A protein surface that mixes exposed leucines with charged side chains poses a double problem: a binder must cover the greasy parts while leaving the charges either paired or in water. The GIY-YIG domain of UvrABC system protein C from Aquifex aeolicus presents such a surface, made of helices beside a strand.

Target sequence: EKPGVYLFKKGNRPIYIGKAKNLKKRLLQHLKASEYDSKERAIISNSDNLEWIVTRNEYEALVLEIDLIQQYKPRYNV

Starting nanobody (VHH), the first parent sequence: QVQLVESGGGLVQAGGSLRLSCAASGFTGSPFLMAWFRRAPGKEREFVAAIVWEDGETFYTDSVKGRFTISRDHAKNTVSLQMNSLRPEDTAVYYCATLPEDSGRFYWGQGTRVTVSA

The two are predicted to dock like this:
């Protein structure tokens, strides 16, 4: 269990960025939500890559998440 | 190097069944997640089903629930998709995908073609 930032990607383009304490648990949450939520389904079905960046703590994950969302403006981070 | 090989595609009449299989190799560990996606002609790839490798929890898109069953075989590192009550709308190239335990990247097979005739 490590804090970090994950990127759902299509090719090299991030389409959704989030943070988590545990990537696997968060991925399962997205999969469960995709059964009921059209936005979550779109994230899953349009992704062909998942990138995970480990951080030292949750604060660094929050800062990194904000920076990456600002930099890439992913389609599904609204 | 992770490799995925799909098999079992073909032509079937509506109402029929097919079983797809995907053999995975080249892991340094084990899969975390194995999944099936499909791409119908002229459409984007869409999620079909997934299975968590260790505990067997499954996930399905709404349009296939009750008709498709994903399963895994730990000994062979294979995942299968049993497709029953097939409809012409299920016509697509079906891709196997995996997220290995020690990777943040999905790996994809080349796909197997399923055609469902009316």
């Amino acid at each position: 269990e490590k804090p970090g930032v994950y990127l759902f990607k299509k090719g090299n383009r991030p389409i959704y960025i989030g943070k988590a304490k545990n990537l696997k648990k968060r991925l399962l949450q997205h999969l469960k939500a995709s059964e009921y939520d059209s936005k979550e389904r779109a994230i899953i079905s349009n992704s062909d890559n998942l990138e995970w960046i480990v951080t030292r703590n949750e604060y660094e994950a929050l800062v990194l998440e904000i920076d990456l969302i600002q930099q890439y403006k992913p389609r599904y981070n609204v | 190097q992770v490799q995925l090989v799909e098999s079992g595609g073909g032509l079937v009449q509506a109402g029929g069944s097919l079983r797809l299989s995907c053999a995975a190799s080249g892991f340094t560990g084990s899969p975390f997640l194995m999944a099936w996606f499909r791409r119908a002609p002229g459409k984007e790839r869409e999620f079909v089903a997934a299975i968590v490798w260790e505990d067997g929890e499954t996930f399905y898109t709404d349009s296939v629930k009750g008709r498709f069953t994903i399963s895994r075989d730990h000994a062979k590192n294979t995942v299968s998709l049993q497709m029953n009550s097939l409809r012409p709308e299920d016509t697509a190239v079906y891709y196997c995908a995996t997220l290995p335990e020690d990777s943040g990247r999905f790996y994809w097979g080349q796909g197997t073609r399923v055609t469902v005739s009316a």

Every structure and effect on binding here is a prediction, presumably a sensible guess, and none has been measured. Residues are numbered sequentially along each chain, not by an antibody scheme.

## R105Y

What happens when tyrosine replaces Arg105 in the binder's CDR3 loop? Predicted binding is about the same, and the parent sequence stays. Arg105 shares a backbone hydrogen bond with target Leu50, whereas tyrosine only grazes Asn49 and Leu50. New framework contacts, including binder Glu44 against target Lys10, may offset the loss.

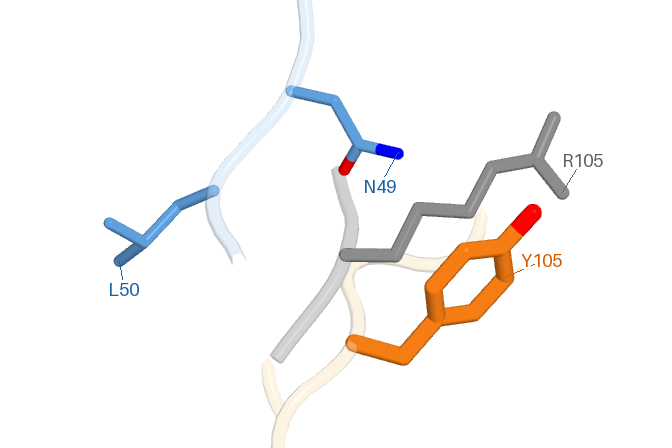
R105Y near target Asn49 and Leu50, with the old side chain gray, the new one orange and target residues blue. In every panel, a dashed line is a polar contact in that particular model; only those that persist from model to model count as bonds in the text.

## G104S and R105H

How does CDR3 fare with serine at 104 and histidine at 105? The variant scores level with the parent sequence and is set aside. Backbone hydrogen bonds to target Leu50 and Glu51 disappear, Ser104 rests on target Trp52, and His105 finds no lasting partner. The binder shifts, apparently into a comparable fit.

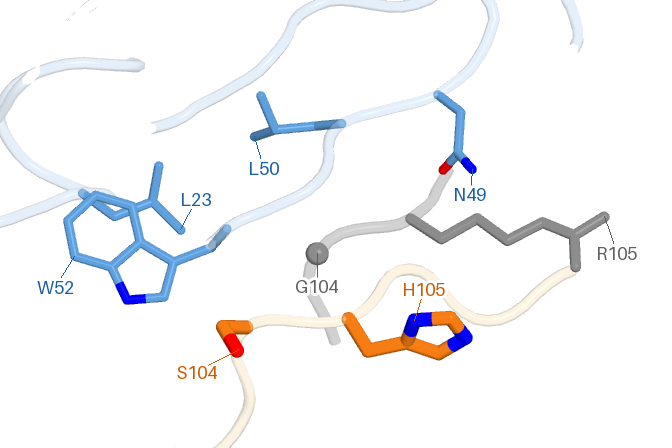
G104S and R105H with target Leu23, Asn49, Leu50 and Trp52.

## L99M

Does methionine in place of CDR3's Leu99 make a difference? Computed binding hardly moves, so leucine stays. The longer, flexible side chain settles against target Leu27, Leu50 and Trp52, where leucine only brushes the leucines. Binder Phe37 meanwhile loses target Ile44, which may cancel the benefit.

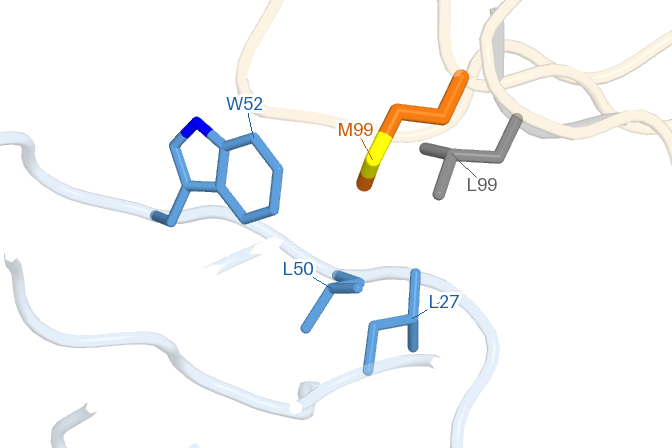
L99M with target Leu27, Leu50 and Trp52.

## F59E

What if Phe59 in CDR2 becomes glutamate? Predicted binding is far weaker, and the substitution is dropped. The ring lies across target Leu28, Leu31 and Lys32, but with glutamate the binder cannot be placed reliably. A carboxylate is costly to strip of water and probably makes a poor cover for leucines, even with a lysine nearby.

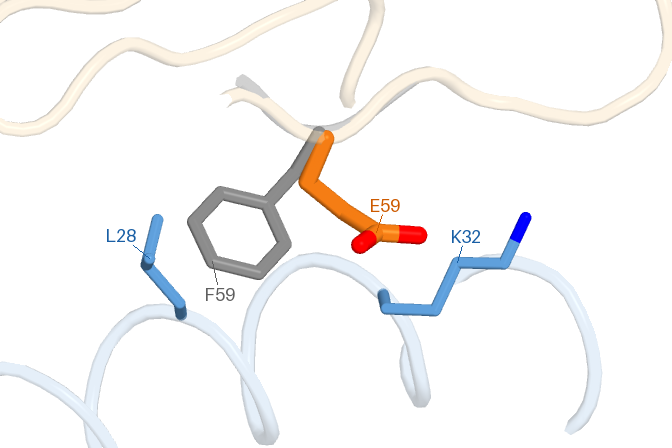
F59E near target Leu28 and Lys32, with the old binder laid onto the new pose.

## E101D and G104S

What comes of shortening Glu101 to aspartate while Gly104 becomes serine? This CDR3 variant is expected to bind about as well as the parent sequence, which is retained. Asp101 preserves the salt bridge to target Lys24. Ser104 gives up backbone hydrogen bonds to target Leu50 and Glu51 for contact with Trp52, seemingly an even trade.

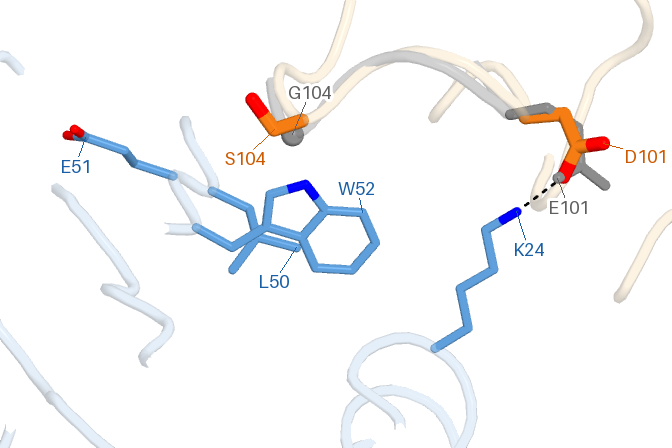
E101D and G104S with target Lys24, Leu50, Glu51 and Trp52.

## F32Q and G104V

How does the binder respond to glutamine at CDR1 position 32 and valine at CDR3 position 104? Computed binding goes down sharply, and neither is kept. Phe32 covers target Lys24, Leu27 and Leu28, and Gly104 bonds to the target strand; the variant has no dependable placement. Losing the ring, crowding the strand with a branched side chain, or both could be responsible.

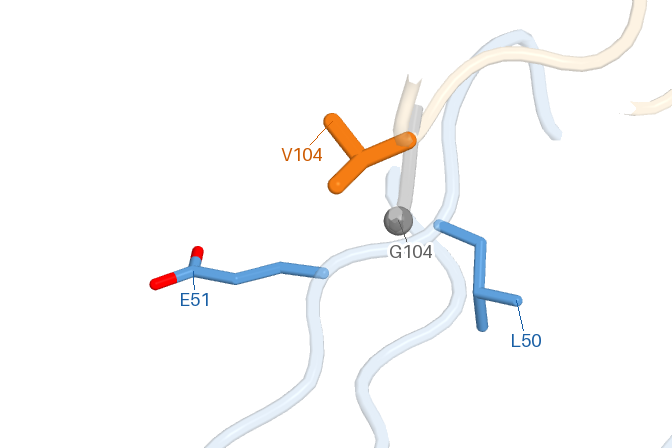
G104V with target Leu50 and Glu51.

## E101D

What does aspartate at CDR3 position 101 do by itself? Predicted binding is essentially unchanged, and glutamate remains. Either acid forms a salt bridge with target Lys24, which suggests that the loop and the flexible lysine can absorb a small difference in reach.

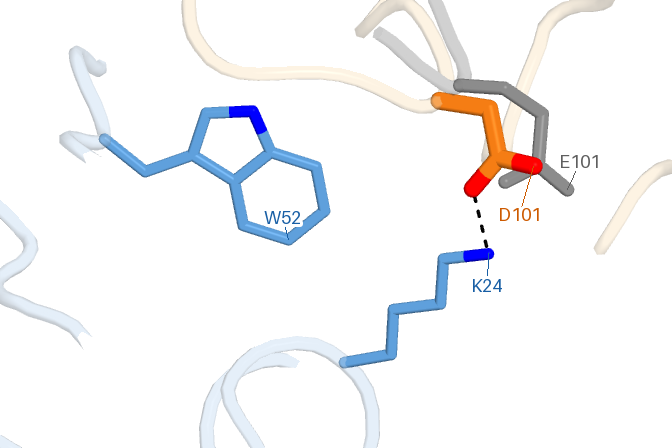
E101D near target Lys24 and Trp52, with the old binder laid onto the new pose.

## G104E

What follows when CDR3's Gly104 becomes glutamate? The variant scores slightly above the parent sequence and takes its place. Glu104 leans on target Trp52 instead of bonding to the backbone of Leu50 and Glu51. Binder Leu99 now meets target Lys24, while binder Glu101 loses its salt bridge to that lysine. The added packing may narrowly outweigh the lost polar contacts.

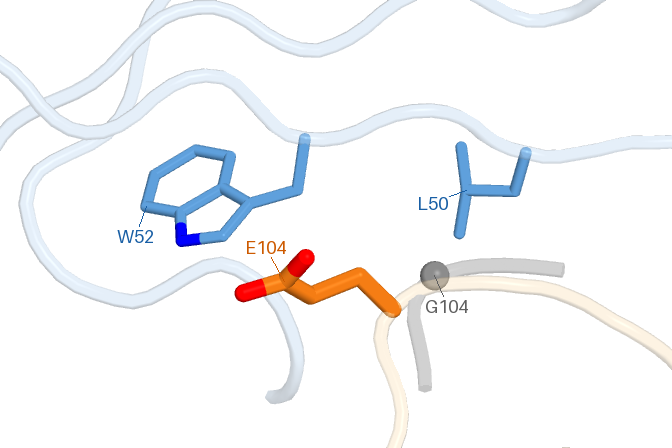
G104E with target Leu50 and Trp52.

## F106V

Does it matter if Phe106 in CDR3 shrinks to valine? Computed binding holds steady, and phenylalanine is retained. Both side chains sit against target Leu50, so a smaller hydrophobic group appears adequate. Elsewhere, binder Phe47 loses target Ile44, while binder Glu44 gains a salt bridge to target Arg75.

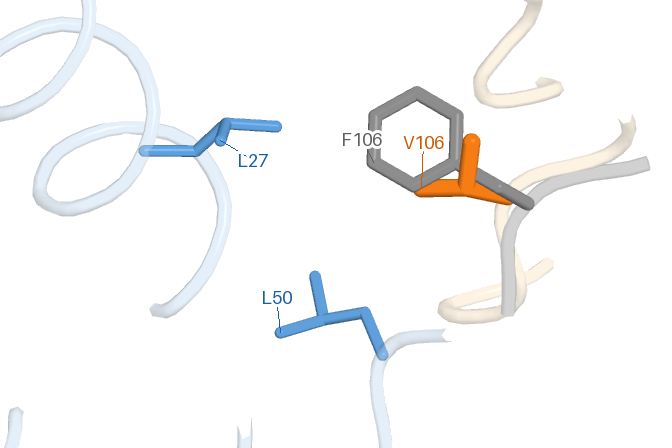
F106V with target Leu27 and Leu50.

## E54S and E104S

What is the effect of serine replacing both Glu54 in CDR2 and Glu104 in CDR3? The variant is predicted to bind more tightly and becomes the parent sequence. The contacts do not explain this: position 54 has no stable partner before or after, and Ser104 only skims target Leu23, Leu50 and Trp52. Removing negative charge might ease the approach, but neither substitution can be credited alone.

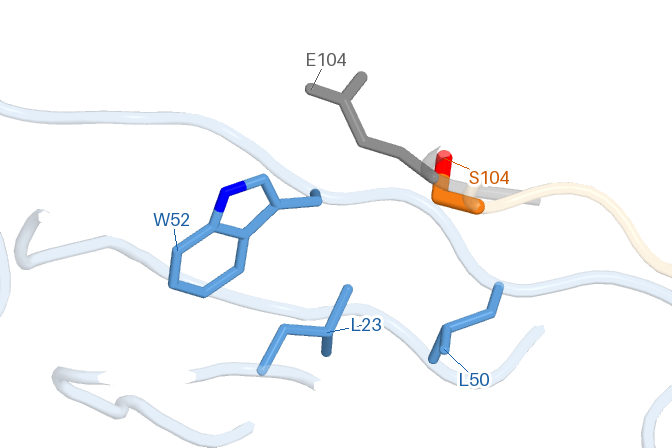
E104S with target Leu23, Leu50 and Trp52.

## E101D and F106D

How do aspartates at CDR3 positions 101 and 106 fare? The variant is expected to be a much weaker binder and is discarded. In the parent sequence, Glu101 pairs with target Lys24 and Phe106 lightly touches target Asn49; afterward, no trustworthy arrangement emerges. Since E101D alone is neutral in the starting design, charge at 106 is the likelier cause, though it is not tested separately.

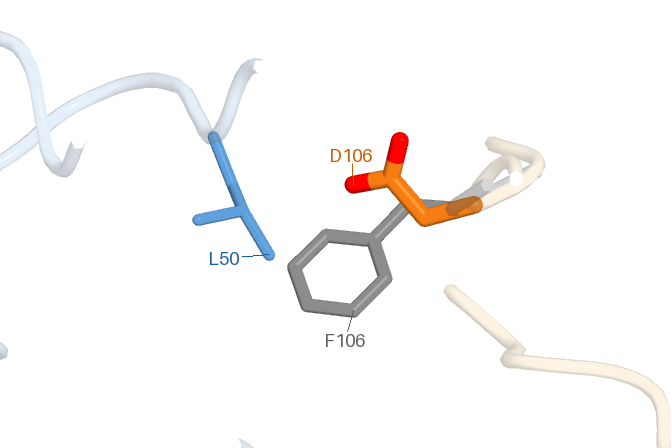
F106D near target Leu50, with the old binder laid onto the new pose.

## P31L

What if leucine replaces Pro31 in CDR1? Predicted binding stays where it is, and so does the parent sequence. Neither residue makes lasting contact with the target, so the extra hydrophobic surface presumably has nothing to cover.

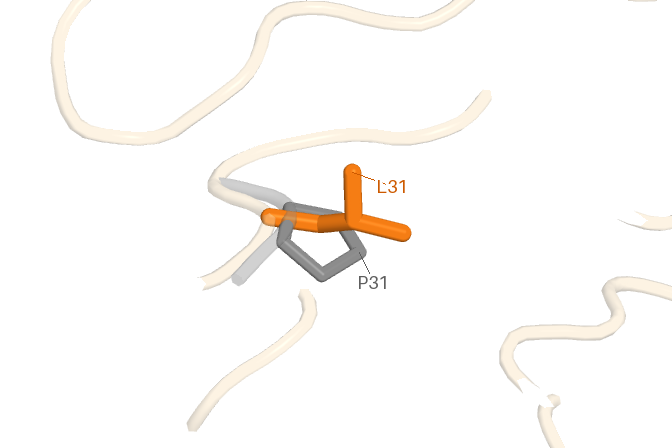
P31L, with no target residue close enough to be drawn.

## P100E

How does glutamate compare with Pro100 in CDR3? The variant is predicted to bind more weakly, so proline stays. Proline grazes target Lys24, but glutamate forms no steady contact despite the opposite charge. Binder Phe59 and Tyr60 also lose their hold on target Glu35. An unpaired charge or a changed loop shape may cost more than the contacts gained elsewhere return.

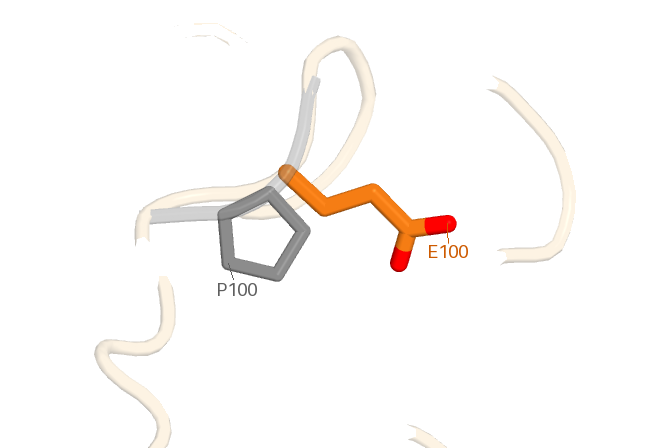
P100E, with no target residue close enough to be drawn.

## F59E with Ser54 and Ser104

What does glutamate at CDR2 position 59 do in the current parent sequence? Computed binding drops steeply, and the variant is rejected. Phe59 here spans target Leu28, Leu31, Lys32 and Glu35, and with glutamate the binder's position becomes uncertain. The same result in both backgrounds suggests that this helix needs a nonpolar cover.

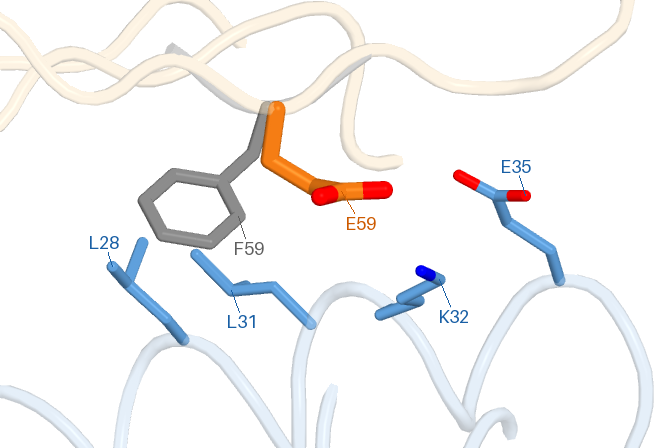
F59E near target Leu28, Leu31, Lys32 and Glu35, with the old binder laid onto the new pose.

## P100L

And if CDR3's Pro100 becomes leucine? The variant scores on a par with the parent sequence and is not adopted. Leucine brushes target Lys24 just as proline does. The proline ring therefore seems dispensable, which points to charge as the trouble with P100E.

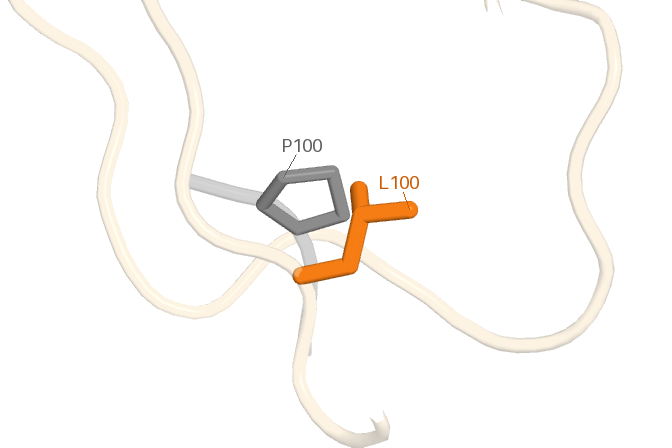
P100L, with no target residue close enough to be drawn.

## E101Q and D102W

What happens when CDR3 exchanges Glu101 for glutamine and Asp102 for tryptophan? Predicted binding is much weaker, and both acids stay. Gln101 keeps a backbone hydrogen bond with target Lys24 but loses the salt bridge, while Trp102, like aspartate, hardly reaches that lysine. The binder shifts, its Leu33 leaving target Leu31 and its Phe37 leaving target Ile44. Lost charge and added bulk are both plausible causes.

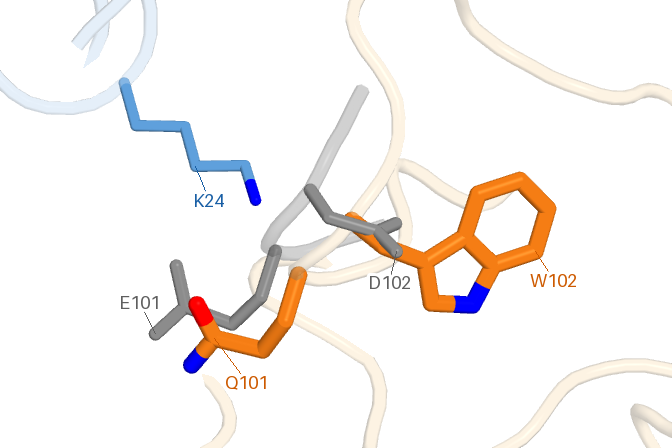
E101Q and D102W near target Lys24, with the old binder laid onto the new pose.

## L99V

Does trimming CDR3's Leu99 to valine change anything? Computed binding goes up, and this variant becomes the parent sequence. Leucine skims target Leu27, and valine makes similarly light contact with Lys24 and Leu27. However, binder Pro100 and Ser103 gain backbone hydrogen bonds with target Lys24, and binder Phe106 reaches target Asp48. The shorter side chain may let the loop settle closer.

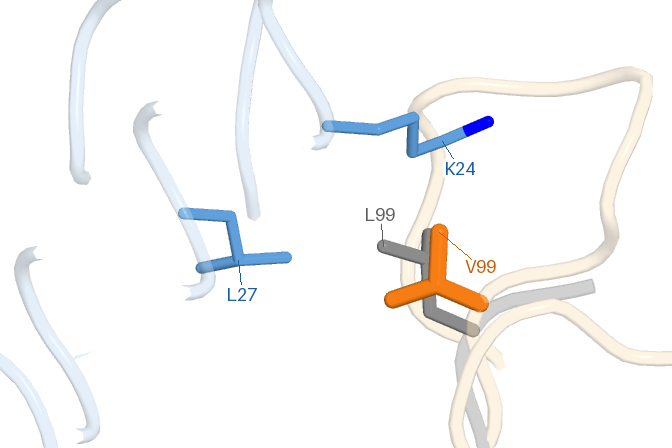
L99V with target Lys24 and Leu27.

## E101D and F106D with Val99

How do aspartates at CDR3 positions 101 and 106 behave alongside Val99? The variant scores far below the parent sequence and is dropped. Before the change, Glu101 has a backbone hydrogen bond with target Lys24, and Phe106 lies along target Asp48, Asn49 and Leu50. The variant cannot be positioned with confidence. An acid at 106 would plausibly repel Asp48 and cover Leu50 poorly, although the substitutions are again tested together.

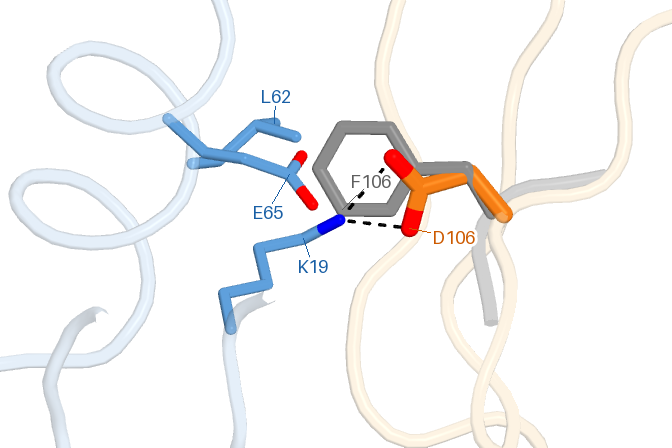
F106D with target Lys19, Leu62 and Glu65, with the old binder laid onto the new pose.

## What the predictions favor

The best design is the L99V variant, which differs from the start by E54S, L99V and G104S, the last reached by way of glutamate. It is predicted to bind far more tightly than the starting nanobody, with moderate confidence in the modelled interface.

Final sequence: QVQLVESGGGLVQAGGSLRLSCAASGFTGSPFLMAWFRRAPGKEREFVAAIVWSDGETFYTDSVKGRFTISRDHAKNTVSLQMNSLRPEDTAVYYCATVPEDSSRFYWGQGTRVTVSA

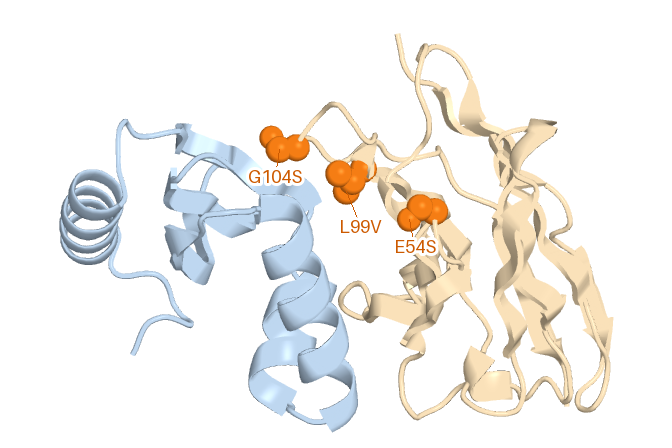
The final complex, with the target pale blue, the binder pale orange and side chains that differ from the start as orange spheres.

The predictions favor a hydrophobic cover over the target's helices. Binder Phe32, Leu33, Val52 and Phe59 gather around target Leu28 and Leu31, while framework Phe37 and Phe47 meet target Ile44. Of these, only Phe59 is tested alone. By the target strand, binder position 106 suits a nonpolar side chain, whether phenylalanine or valine, and binder Arg45 and Trp108 hold the backbone at target Ser47 and Asp48.

Near target Lys24, the favored CDR3 has a compact valine at 99 and offers backbone hydrogen bonds from positions 100, 101 and 103. Either acid serves at 101 in the starting design. Serines at 54 and 104 are favored as a pair over glutamates, although Ser104 brings no gain in its other pairings.

The substitutions to avoid, by these predictions, are glutamate at 59 or 100 and the combinations F32Q with G104V, E101D with F106D, and E101Q with D102W. Above all, they favor keeping nonpolar side chains where the binder meets this target's exposed leucines.